# Fitting a nanobody to a DUF6194 protein

The surface this nanobody covers runs from a helix bearing a tryptophan, through an acidic loop and a short strand, to a second helix lined with charged side chains. It belongs to a DUF6194 family protein from Actinomycetes.

Target sequence: MTIVTKNYPGDESSRLERPDMFRVNIPAGKEAFIGWTGHAPGGPAGEDDPSVTDAVIAHPVYGSVGWLAVVNPGKRTGEATRELLRTACQRARARHERRHGA

Starting binder: QVQLQESGGGLVQAGGSLRLSCAASGTTVRNNNMGWYRQAPGKEREFVATINIDGTTYYADSVKGRFTISRDNAKNTVYLQMNSLKPEDTAVYYCAVRISYGGGGYAYYLYWGQGTQVTVSS

Structures and binding changes here are a model's predictions for each mutant, with nothing measured. Residues are numbered sequentially along each chain, without an antibody numbering scheme.

In the starting design, the binder's framework and its second binding loop, CDR2, meet the target between Glu31 and His39, while framework salt bridges reach target Glu83 and Arg86. The long CDR3 loop spreads across target Trp36, the acidic loop and the strand. This design is the first lead, and each mutant is built on and compared with the current lead.

## CDR3 and the target's strand

Ile99→Glu, within the binder's CDR3, is predicted to disfavor binding. Ile99 has no stable contact with the target, and the mutant cannot be placed with confidence, so the contacts do not explain the loss.

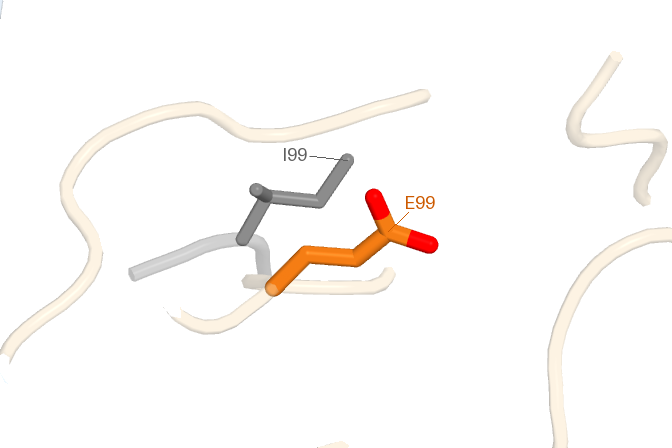
Binder Ile99→Glu, with no target residue near enough to draw; close-ups show old side chains in gray, new ones in orange and target residues in blue. Each close-up shows one of several predicted models, with close polar atoms joined by dashes; the text follows the consensus of the predictions, so the two can differ.

Bearing Gly104→Tyr, Gly105→Phe and Ala107→Leu, the binder is expected to bind less strongly. In the current lead, Gly104 grazes target Asp48, Gly105 hydrogen-bonds to it through the backbone, and Ala107 lies lightly against the strand. The mutant has no reliable pose. Larger side chains may crowd this stretch, though no single replacement can be blamed.

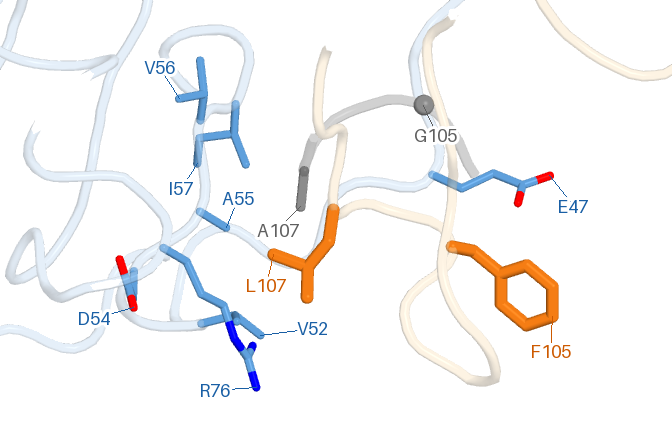
Binder Ala107→Leu and Gly105→Phe, with target residues including Glu47, Val52, Val56 and Ile57.

Taken on its own, Tyr108→Arg appears to disfavor binding in the model. The tyrosine rests against target Trp36 and Thr37, hydrogen-bonds to the Thr37 backbone, and pairs its own backbone with target Val56. With arginine, no convincing complex emerges. A flexible, charged chain probably substitutes poorly for the ring's flat face.

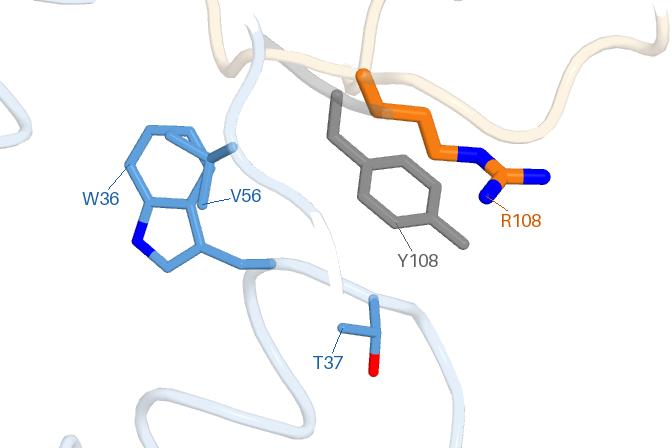
Binder Tyr108→Arg beside target Trp36, Thr37 and Val56.

Combining Tyr58→Trp, Arg98→Lys, Tyr108→Phe and Tyr109→Asp in the binding loops lowers predicted binding. All four original residues touch the target: Tyr58 at Ile34, Gly38 and His39, Arg98 at Gly35 and Trp36, Tyr108 at Trp36, Thr37 and Val56, and Tyr109 at Arg76. The mutant's placement is uncertain and the effects cannot be separated. The starting design remains the lead.

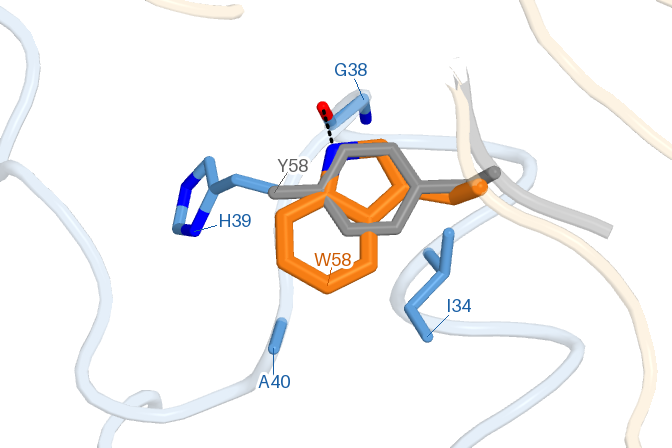
Binder Tyr58→Trp beside target Ile34, Gly38, His39 and Ala40.

With Ile99→Glu, Ala107→Gly and Leu110→Gln, the binder is predicted to bind more strongly, and all three carry forward. Glu99 makes no lasting contact, Gly107 brushes the same residues as alanine did, and Gln110 takes over leucine's place against target Trp36. Nearby, binder Tyr106 gains packing with target Asp49 and loses it with Gly46. Since Glu99 alone is unfavorable, the gain presumably depends on one or both of its companions. Glycine may let the loop settle more easily against the strand.

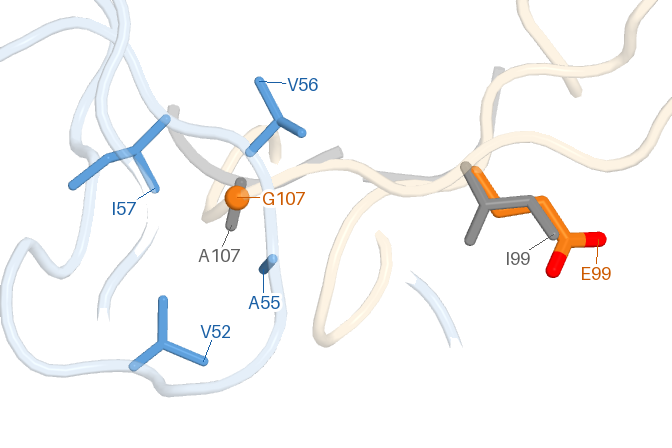
Binder Ala107→Gly and Ile99→Glu, with target Val52, Ala55, Val56 and Ile57.

## CDR2 and the far half of CDR3

Taken together, Asn52→Tyr, Tyr58→His and Tyr106→Asn strongly disfavor computed binding. In the current lead, Asn52 hydrogen-bonds to the backbone of target Gly38, Tyr58 covers Ile34, Gly38 and His39, and Tyr106 leans on Asp49. The mutant finds no dependable pose, perhaps because two separate patches are disturbed at once.

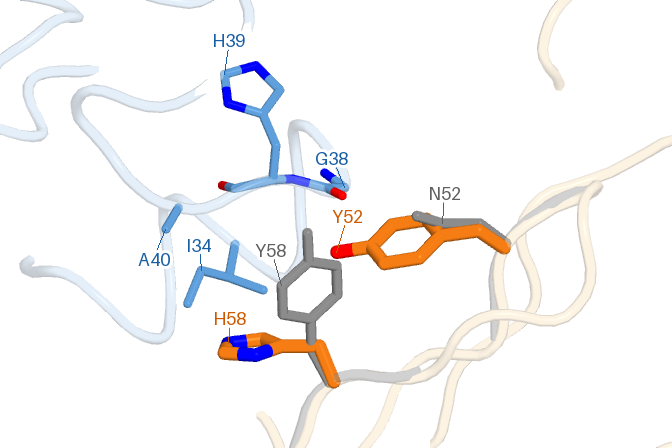
Binder Tyr58→His and Asn52→Tyr laid onto the lead's pose, with target Ile34, Gly38, His39 and Ala40.

Gly107→Asn within CDR3 is predicted to weaken binding sharply. The glycine only skims target Asp48, Val52 and Ala55 through Ile57, and the mutant cannot be confidently positioned. A likely reading is that the loop passes too close to the target to house a larger side chain comfortably. Light contact need not mean spare room.

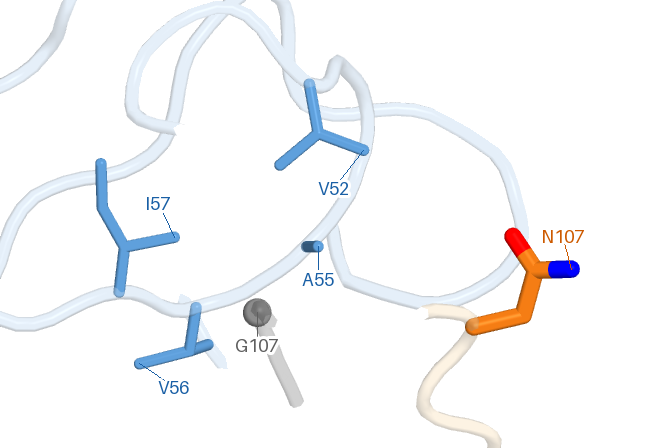
Binder Gly107→Asn laid onto the lead's pose, with target Val52, Ala55, Val56 and Ile57.

Carrying Tyr109→Trp, the binder is expected to bind far less strongly. Tyr109 lies against target Arg76, while the mutant yields no trustworthy contacts. Both rings can pair well with arginine in general, so the trouble may be tryptophan's bulk or the missing hydroxyl.

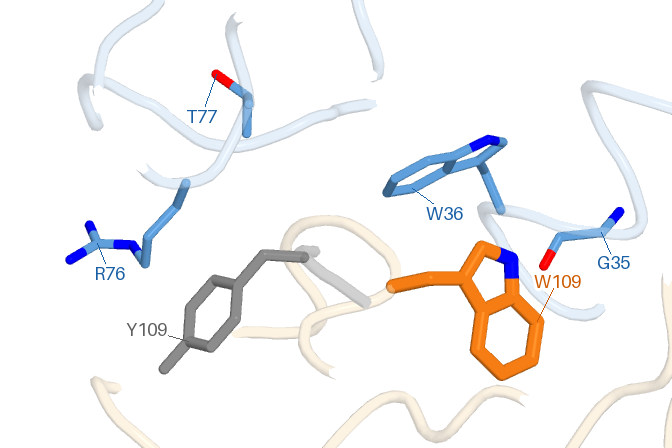
Binder Tyr109→Trp laid onto the lead's pose, with target Gly35, Trp36, Arg76 and Thr77.

As a group, Gly105→Gln, Gly107→Ile and Tyr109→His appear strongly unfavorable in the prediction. The glycines lightly touch the target's acidic loop, Tyr109 meets target Arg76, and the mutant has no well-defined pose. Crowding at 107 would agree with the asparagine result, although the other replacements may contribute. The current lead stands.

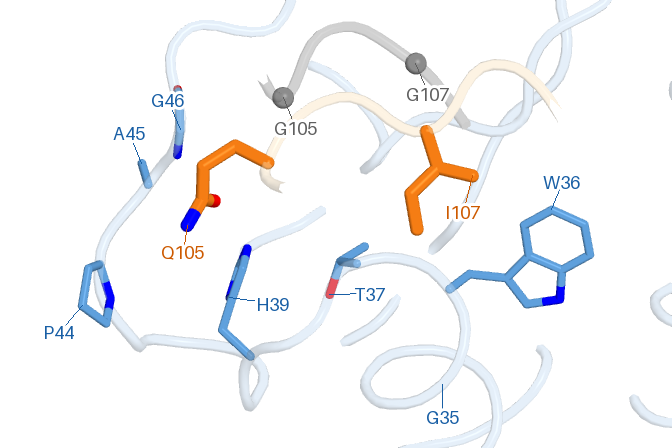
Binder Gly107→Ile and Gly105→Gln laid onto the lead's pose, with target residues including Trp36, Thr37, His39 and Pro44.

## Around target Trp36 and Asp54

Arg98→Thr, at the base of CDR3, favors predicted binding and joins the lead. Arginine hydrogen-bonds to the backbones of target Gly35 and Trp36; threonine keeps the Gly35 bond and the packing against Trp36. Binder Tyr109 gains a hydrogen bond to the backbone of target Asp54 and packing with Asp54 and Ala55, while framework Tyr37 and Asp61 lose hydrogen bonds. The shorter side chain may allow CDR3 to reseat itself.

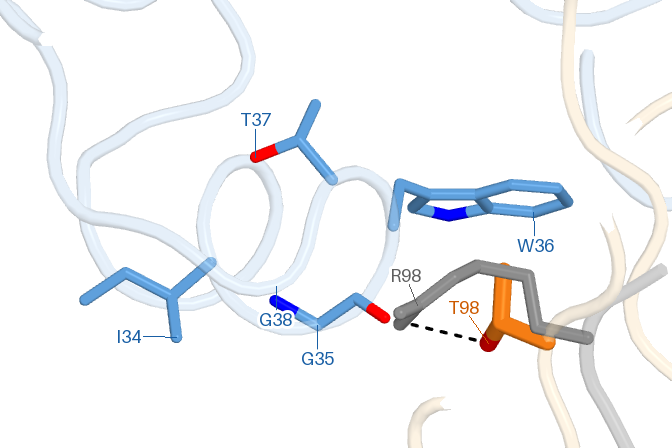
Binder Arg98→Thr beside target Ile34 through Gly38.

Bearing Asn33→His, Tyr58→Phe and Gly105→Tyr, the binder is modelled to bind much less strongly. His33 sits more firmly on target Thr37 and Gly38 than asparagine does, and Phe58 retains contact with Ile34 and His39, but Tyr105 loses glycine's light touch on the acidic loop. Binder Tyr109 also releases target Asp54, and binder Tyr111 loses a hydrogen bond to Arg76. Those losses may outweigh the added packing.

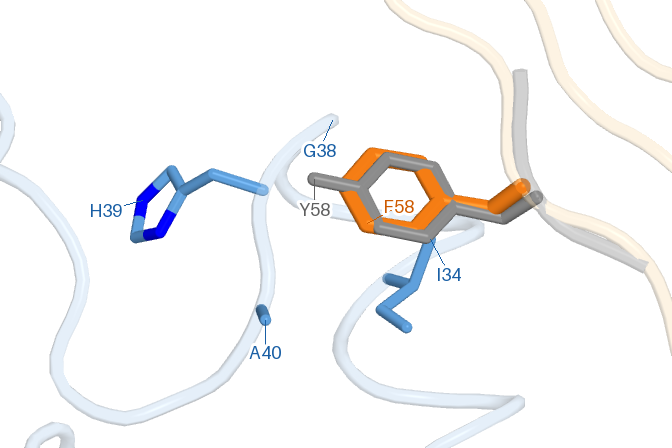
Binder Tyr58→Phe beside target Ile34, Gly38, His39 and Ala40.

By itself, Gly104→Asp appears to cut predicted binding steeply. Glycine grazes target Asp48, whereas aspartate holds no steady contact. Binder Tyr109 trades its hydrogen bond to target Asp54 for one to Arg76, and Tyr111 again loses its bond. Repulsion from the acidic loop or reduced backbone flexibility could be responsible.

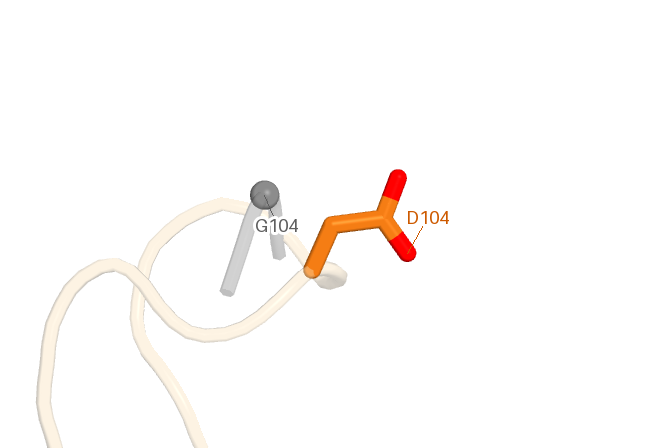
Binder Gly104→Asp, with no target residue near enough to draw.

Arg30→Ser, Thr98→His, Ser100→Arg and Tyr101→Val within the binding loops together favor predicted binding, and all four are kept. His98 preserves the bond to the target's Gly35 backbone and now packs against Gly35 as well as Trp36. Positions 30 and 100 have no stable contact before or after, and position 101 exchanges packing on target Val52 for a faint touch on Ala55. Binder Asn33 gains hydrogen bonds to the backbones of target Trp36 and Thr37, though some packing is lost elsewhere. A closer fit around the helix end is a plausible cause, but no replacement is isolated.

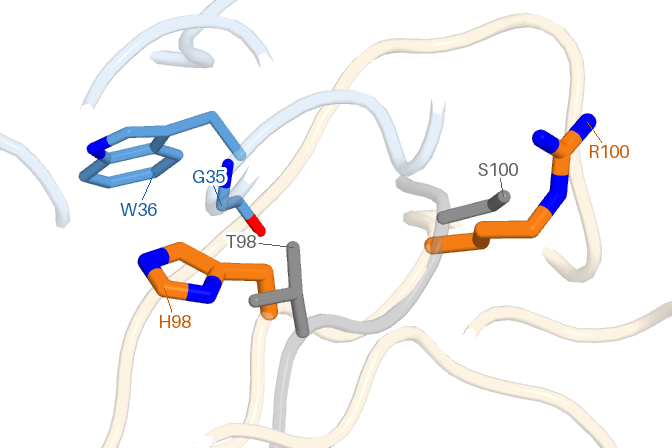
Binder Thr98→His and Ser100→Arg, with target Gly35 and Trp36.

## The helix end and the acidic loop

With Asn33→Tyr, Tyr106→Ile, Tyr109→Trp and Tyr111→Gln, the binder is predicted to bind far more weakly. Tyr33 keeps the bond to target Thr37 but lacks the one to Trp36. Ile106 still packs on the acidic loop but loses its backbone bond to Asp48. Trp109 retains target Asp54 and Arg76 while giving up Ala55 and Thr77, and position 111 stays marginal. Binder Tyr108 also loses its bond to Thr37, so the cost may be spread across several sites.

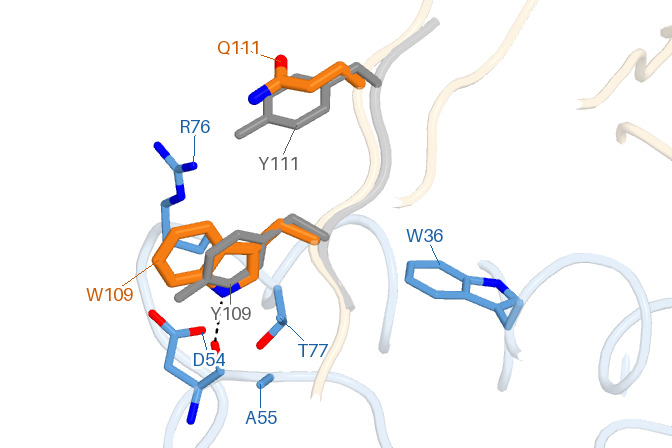
Binder Tyr109→Trp and Tyr111→Gln, with target Trp36, Asp54, Ala55, Arg76 and Thr77.

Taken together, Asn52→Gln, Gly105→Asn and Gly107→Lys heavily disfavor computed binding. Gln52 reproduces asparagine's contacts with target Gly38. In the current lead, however, the backbones of Gly105 and Gly107 hydrogen-bond to target Asp49 and Asp48, respectively, and both bonds vanish. Asn105 merely brushes target Glu47, and Lys107 lies on Val52 and Ala55 without forming a salt bridge. Close backbone approach seems to matter more here than an added opposite charge.

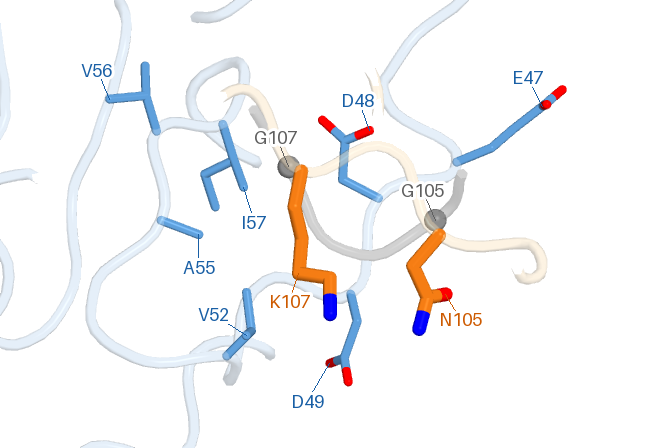
Binder Gly107→Lys and Gly105→Asn, with target residues including Glu47, Asp48, Asp49, Val52 and Ala55.

His98→Glu within CDR3 is predicted to impair binding greatly, leaving the lead unchanged. Histidine hydrogen-bonds to target Gly35 and rests against Trp36, while the mutant cannot be placed reliably. Helix ends like this one expose backbone carbonyl oxygens. Arginine, threonine and histidine can all donate hydrogen bonds to such groups, whereas a negative glutamate would probably be repelled.

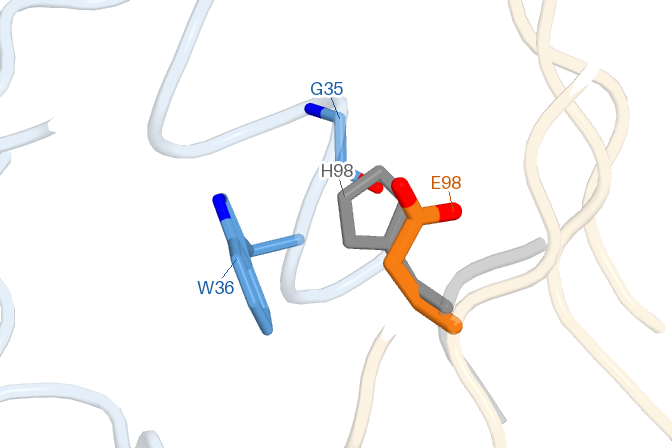
Binder His98→Glu beside target Gly35 and Trp36.

## The whole interface

The best design carries Arg30→Ser, Arg98→His, Ile99→Glu, Ser100→Arg, Tyr101→Val, Ala107→Gly and Leu110→Gln. It is predicted to bind far better than the starting design, with a confidently modelled interface.

Final binder: QVQLQESGGGLVQAGGSLRLSCAASGTTVSNNNMGWYRQAPGKEREFVATINIDGTTYYADSVKGRFTISRDNAKNTVYLQMNSLKPEDTAVYYCAVHERVGGGGYGYYQYWGQGTQVTVSS

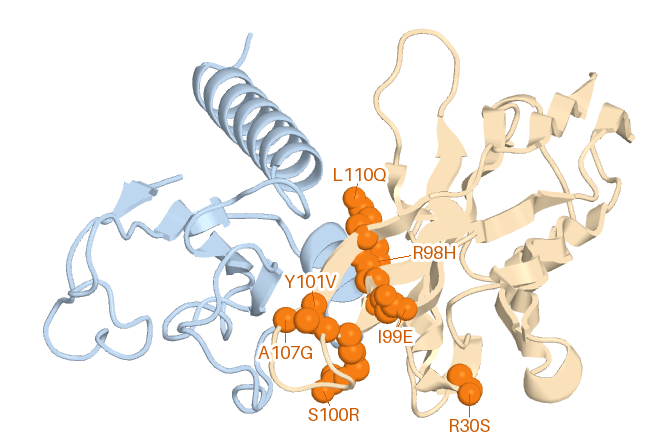
The final complex, with the target pale blue, the binder pale orange and side chains that differ from the start as orange spheres.

The predictions favor a binder that surrounds the helix end, target Gly35 through Gly38, with hydrogen-bond donors: Asn33, Asn52 and a compact donor such as histidine or threonine at 98. Binder Tyr108 supplies a ring against target Trp36 and Thr37, with Gln110 alongside, and Tyr109 spans target Asp54 and Arg76. Binder Tyr58 covers target Ile34 and His39, while framework Phe47 and Arg45 meet target Glu31 and Glu83. Support for positions 33, 52, 58 and 110 comes only from contacts and combined replacements, and the framework is untested.

Along the acidic loop, the predictions favor glycines at binder positions 104, 105 and 107, around a packing Tyr106, so that the backbone can make the hydrogen bonds. They argue against larger side chains at those glycines, negative charge at 98 or 104, arginine at 108 and tryptophan at 109.